# Shaping a minibinder against an AsnC/Lrp ligand-binding domain

An arginine projects from a helix of the target and meets a cluster of acidic side chains on the binder. The target is a bacterial protein containing the ligand-binding domain of the AsnC/Lrp transcription regulators, and the binder is an 86-residue minibinder. All structures and shifts in binding described here come from computation, not measurement.

Target sequence: MEMREKILTFIEKNSRVDLKELAIMLGVGESAVANEMAAMEQEHIICGYHTLIDWEKTSLEKVNALIEVRVTPQRGRGFDSIAERIYNYPEVNAVYLISGGYDLLVTLEGKTLREVAQFVSDKLSPLESVLSTKTNFILKKYKDHGTIIAKPQEDERMLVS

Starting binder sequence: GLEEELEGSDLDVEISEDEDGEPSSYKLAVPSDRNPNLPQSYVEVSLSGIEYVPNPENSFTEEEKEAADDILEEAFEIFADRILNQ

Predicted complex (target, then binder):
């Protein structure tokens, strides 16, 4: 396994890795790891970093929505042009081309139910070729991107009663 | 509550019930008499989610969107509670 793949395998689950620790694990110099990570960022192999937050433990009222979009059959450019118009809206968390009965899966995170409804009616459904949408709300997140979000109560060593 | 919001609405409202007589979906459409020769835009909320079927030639007004949003919000809370409480 090349050094790039080893780095990516390590950081995939923990992006706040200590470069010194990673270098020791890989048997290389710290500067070699740092340079390789910077190169992968410039090449867009590492596309970004994201923080996973359990919003239920905060005072904010947020919902997460999964919006399936049906479109008319596409010619020429296919689904890419529709996807691009959707992902350029700042409310949008993700857009996927999917197999099955719907064509695109669009996600919104950290929104109110009204904000989701307004996005669908004002920005998504007016797009040409959109036949219908179906929105489901995530009522609880148990695990996300390989991270357990809704953990059971921690053991008694850390908390009283 | 929800019943009062439904009565105060100008939207075309259709309520479906399950086998126990409990509401299982609310379908909210633009008023049927405004453009009777055109299909209605509508939104339907149920335990299966919220489905929106637009017709750009017969769209919700901004006031109708707000009324629909109020109803959807209350209906969704009822359906979500049923799921979370089994």
């Amino acid at each position: 396994m090349e050094m790039r793949e080893k780095i990516l395998t390590f950081i995939e689950k923990n992006s706040r890795v200590d470069l010194k620790e990673l270098a020791i694990m890989l048997g290389v110099g710290e500067s070699a790891v740092a340079n390789e990570m910077a190169a992968m960022e410039q090449e867009h192999i590492i596309c970004g970093y994201h923080t996973l937050i359990d919003w239920e433990k905060t005072s904010l009222e947020k919902v997460n929505a999964l919006i399936e979009v049906r479109v008319t059959p596409q010619r020429g450019r296919g689904f890419d042009s529709i996807a691009e118009r959707i992902y350029n809206y700042p409310e949008v968390n993700a857009v996927y081309l999917i197999s099955g009965g719907y064509d695109l899966l669009v996600t919104l995170e950290g929104k109110t139910l009204r904000e989701v409804a307004q996005f669908v009616s004002d920005k998504l459904s007016p797009l040409e070729s959109v036949l219908s949408t179906k929105t489901n709300f995530i009522l609880k997140k148990y695990k996300d991107h390989g991270t357990i979000i809704a953990k059971p109560q921690e053991d008694e060593r850390m908390l009283v009663s | 509550g929800l019943e009062e919001e439904l009565e105060g609405s100008d939207l075309d409202v259709e309520i479906s019930e399950d086998e126990d007589g409990e509401p299982s979906s609310y379908k909210l459409a633009v008023p049927s008499d405004r453009n009777p020769n055109l299909p209605q835009s509508y939104v339907e909320v149920s335990l299966s989610g919220i489905e929106y079927v637009p017709n750009p030639e017969n769209s919700f007004t901004e006031e109708e969107k707000e009324a629909a949003d109020d109803i959807l919000e209350e209906a969704f809370e009822i359906f979500a509670d049923r799921i979370l409480n089994q």

The arginine is target R114, and its starting partners are D69, D70 and E73 on the binder's second helix. Farther along, that helix covers a hydrophobic patch formed by target L113, F137 and L139. The binder's fourth strand pairs with a target strand at T133 and T135. Each trial modifies the reference, the best design so far, and is compared with it.

1. E73→W lowers predicted affinity. In the starting design, this glutamate on the second helix rests against target L113 and forms a salt bridge with R114. Tryptophan removes the charge and adds bulk, either of which could be costly, but its placement is too uncertain to support a firm explanation.

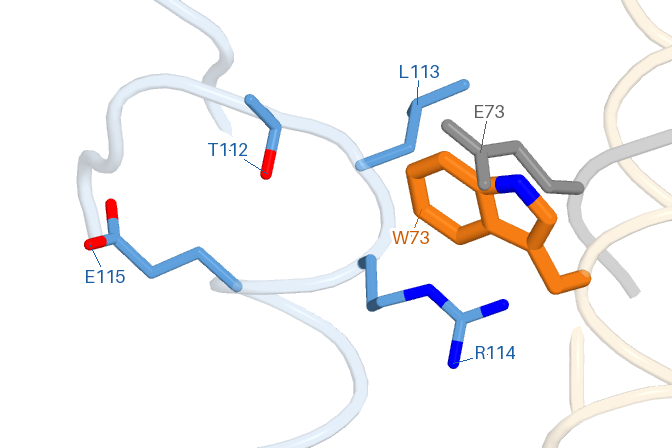
E73→W near target L113 and R114, with the old side chain in gray, the new one in orange and target residues in blue. Each close-up shows one of several predicted models, with close polar atoms joined by dashes; the text goes by what most predictions agree on, which may be fewer bonds.

2. I50→V leaves predicted affinity about where it was. Both residues hydrogen-bond from the backbone of the fourth strand to that of target T135, but the shorter valine loses contact with target F137. That contact appears to contribute little, and the reference keeps isoleucine.

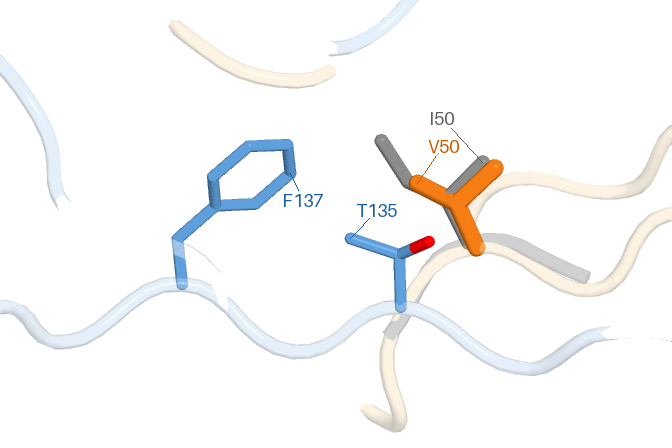
I50→V beside target T135 and F137.

3. With F76→Y, predicted affinity holds steady. The tyrosine lies against target L113, F137 and L139, just as phenylalanine does. This patch seems to accept the added hydroxyl without gaining from it, and the change is not kept.

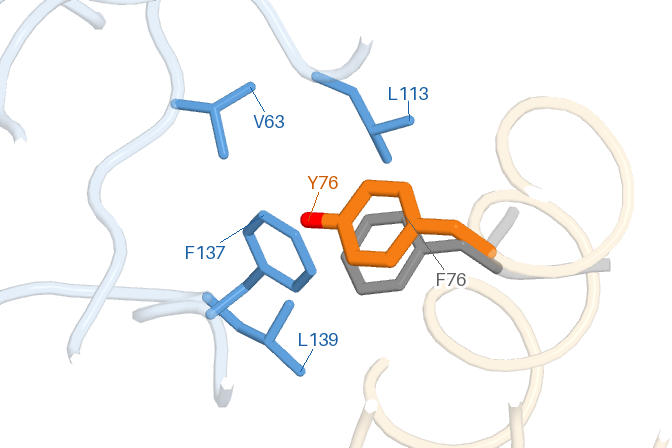
F76→Y among target V63, L113, F137 and L139.

4. F76→V + L84→Y makes little difference to predicted affinity. Valine still meets target L113 and F137 but no longer reaches L139. Near the end of the helix, Y84 gives up leucine's contact with L139 and finds no steady partner. These contacts with L139 may be dispensable, although the changes could offset each other. Neither is carried forward.

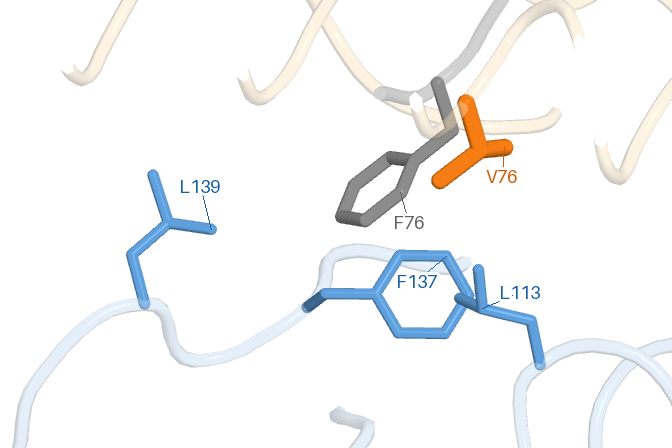
F76→V facing target L113, F137 and L139.

5. D69→F raises predicted affinity, and this design becomes the reference. Aspartate's salt bridge to target R114 gives way to a ring that lies across R114, A117 and Q118. The alanine methyl group and the hydrocarbon stems of arginine and glutamine probably offer a good surface for it. Elsewhere, binder E73 now also leans on R114, and binder E62 no longer sits close to the like charge of target D122.

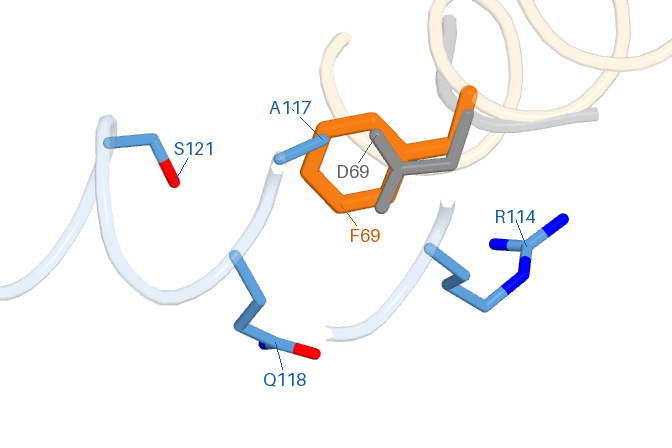
D69→F alongside target R114, A117, Q118 and S121.

6. With A80→I, predicted affinity rises, and the change joins the reference. Both side chains touch target L139 from the second helix, but the larger, branched isoleucine presumably covers the leucine more fully. The gain comes even though binder I83 loses its own contact with L139.

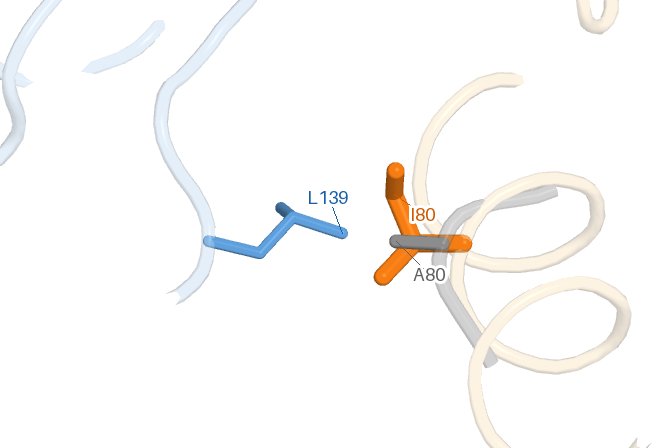
A80→I next to target L139.

7. I50→W brings a fall in predicted affinity. The backbone hydrogen bond to target T135 survives, and the indole adds contacts with A117, V120, T135 and F137. These contacts do not explain the loss. One possibility is that so large a ring fits between the target's helix and strand only with strain.

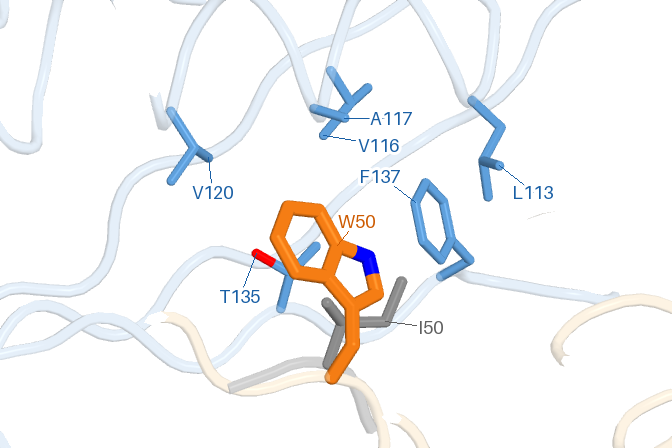
I50→W among target L113, V116, A117, V120, T135 and F137.

8. After G49→N, predicted affinity falls sharply. This loop glycine, just before the fourth strand, only grazes target T135 and N136. Asparagine rests on target K134, and binder I50, E73 and I83 gain contacts too, so lost packing is not the evident cause. The loop may need a backbone conformation that glycine adopts more easily.

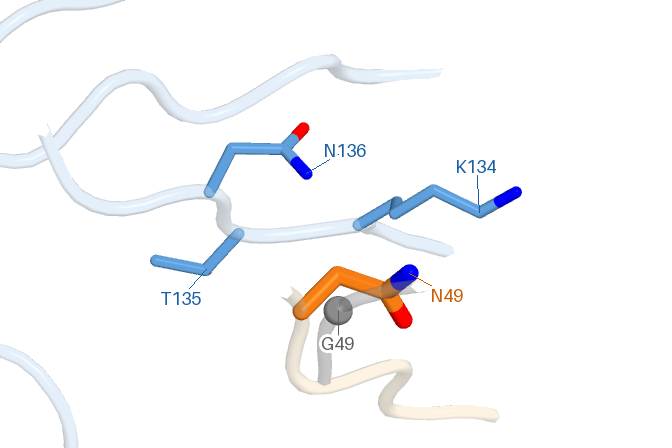
G49→N near target K134, T135 and N136.

9. F69→S + E73→D produces a large fall in predicted affinity. Serine hydrogen-bonds to target R114 but loses the ring's coverage of R114, A117 and Q118. Aspartate preserves the salt bridge to R114 while resting against L113 instead of the arginine. Losing the ring is a plausible cause, but the paired changes cannot be separated here.

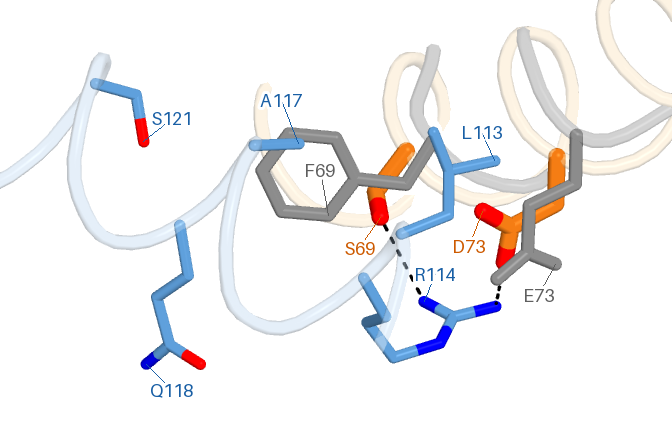
F69→S + E73→D opposite target L113, R114, A117, Q118 and S121.

10. D70→Y reduces predicted affinity. The aspartate forms a salt bridge with target R114, whereas tyrosine merely brushes it. Unlike its neighbor at binder position 69, an aromatic ring here seems to find no surface that repays the lost charge pairing.

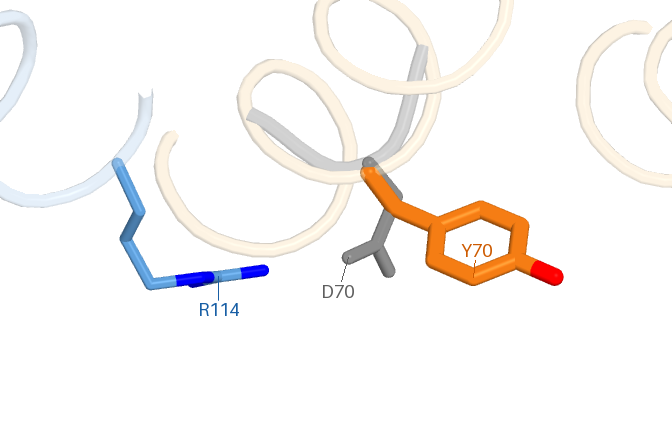
D70→Y beside target R114.

11. V43→Y + Y52→N lifts predicted affinity, and both changes enter the reference. On the third strand, Y43 lightly touches target A117 and S121, where valine has no steady contact. On the fourth, N52 retains the contact with target V120 and the backbone bond to T133, exchanging tyrosine's packing against S121 and S125 for a hydrogen bond to S125. Binder K65 also switches from a salt bridge with target D122 to a hydrogen bond with S121. A small amide may suit this polar surface, but neither change can be credited alone.

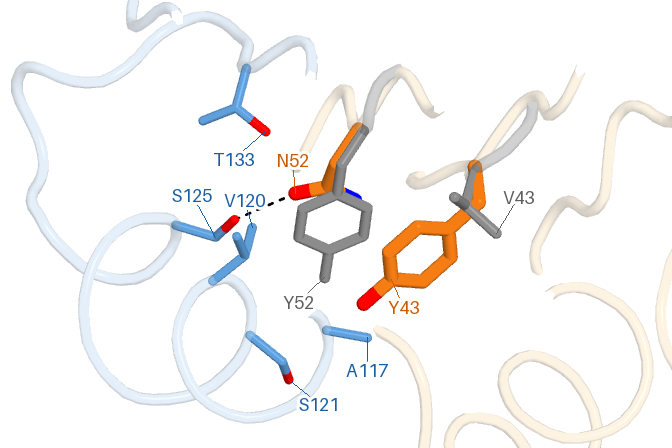
V43→Y + Y52→N near target A117, V120, S121, S125 and T133.

12. With Y43→T + F69→W, predicted affinity falls. Threonine loses tyrosine's light touch on the target. Tryptophan covers target A117, Q118 and S121 but leaves R114, and binder K65 returns from S121 to D122. The larger ring may sit less favorably than phenylalanine, though the change at position 43 could also be responsible.

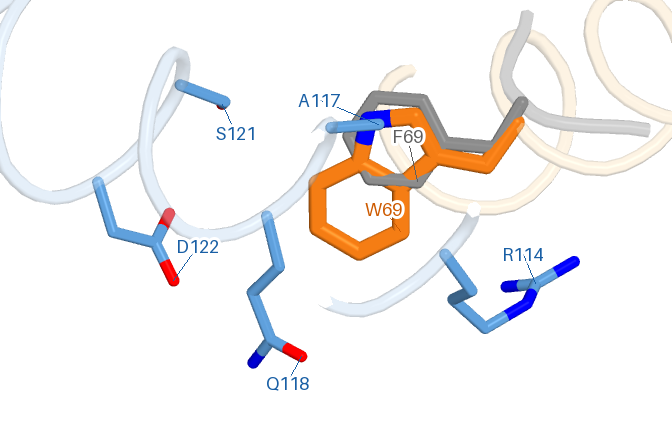
F69→W alongside target R114, A117, Q118, S121 and D122.

13. F69→N sends predicted affinity steeply down. Asparagine only skims target R114, A117, Q118 and S121, replacing the ring's close packing. Binder K65 also loses its hydrogen bond to S121, and binder F76 its contact with L113. This single change supports the inference that this face of the target helix prefers a broad nonpolar partner to a small polar one.

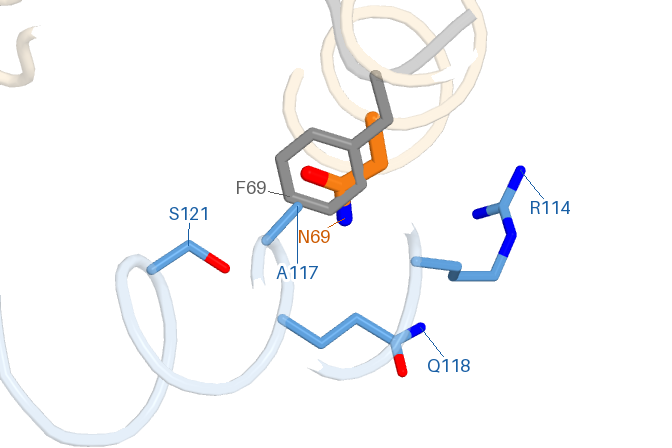
F69→N facing target R114, A117, Q118 and S121.

14. I80→V has no appreciable effect on predicted affinity. Valine maintains the contact with target L139. Since isoleucine outperforms alanine here, a branched hydrophobic side chain seems useful, while its exact length matters less. Isoleucine stays in the reference.

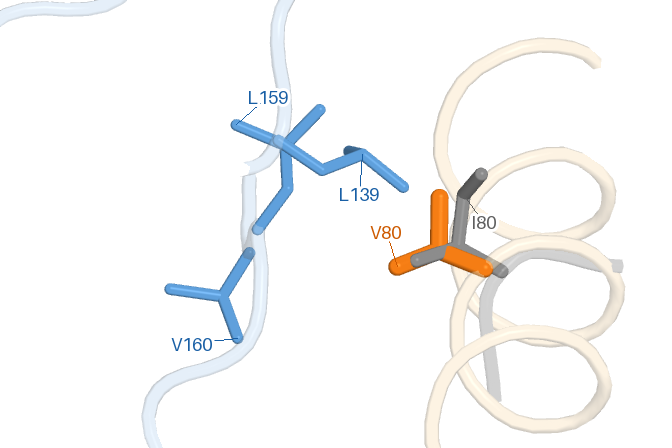
I80→V with target L139, L159 and V160.

15. L72→A causes predicted affinity to fall a long way. The leucine, on the second helix, makes only glancing contact with target L113, and alanine has no steady contact. Binder E73 also stops leaning on target R114. These losses look modest beside the outcome, so leucine may also help hold the helix in place within the binder.

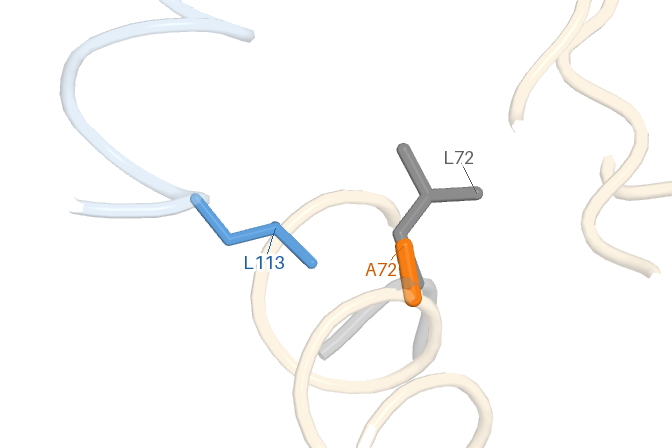
L72→A near target L113.

16. After S48→G, predicted affinity is essentially unchanged. This loop residue hydrogen-bonds to target N136 through its backbone, which glycine does as well. The serine side chain appears to add little, but without a gain the reference stands.

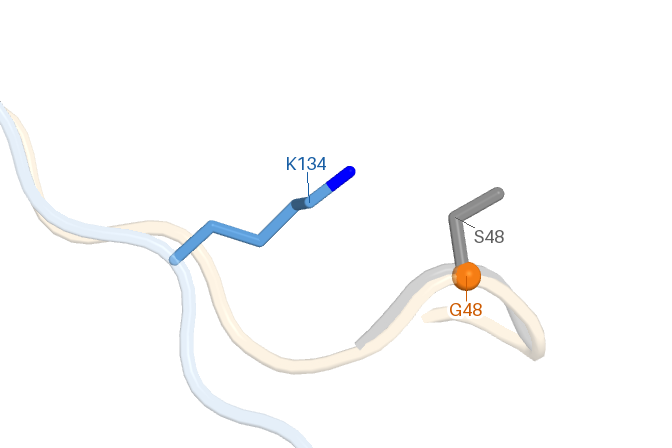
S48→G near target K134.

The best design is the one from trial 11, carrying V43→Y + Y52→N + D69→F + A80→I. Its predicted affinity is far above that of the starting design, and its interface is modelled with confidence.

Final binder sequence: GLEEELEGSDLDVEISEDEDGEPSSYKLAVPSDRNPNLPQSYYEVSLSGIENVPNPENSFTEEEKEAAFDILEEAFEIFIDRILNQ

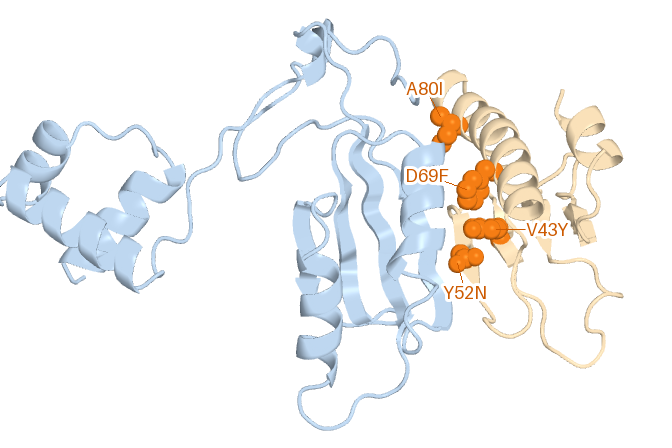
The final complex, with the target in pale blue, the binder in pale orange and side chains that differ from the start as orange spheres.

Against this target, the predictions favor surrounding R114 with both nonpolar surface and negative charge. Phenylalanine at binder position 69 covers target R114, A117 and Q118, while binder E66, D70 and E73 form salt bridges with the arginine. Over the hydrophobic patch, binder position 80 favors isoleucine or valine against target L139, and position 76 accepts phenylalanine or tyrosine against L113 and F137.

Along the target strand, binder positions 48, 50 and 52 supply backbone hydrogen bonds to N136, T135 and T133, respectively. Isoleucine or valine suits position 50. Asparagine at 52, bonded to target S125, is favored together with tyrosine at 43.

The predictions also favor keeping binder G49 and L72, despite their sparse contact with the target. They weigh against small polar residues at 69, tryptophan at 50, and aromatic rings in place of the acids at 70 and 73.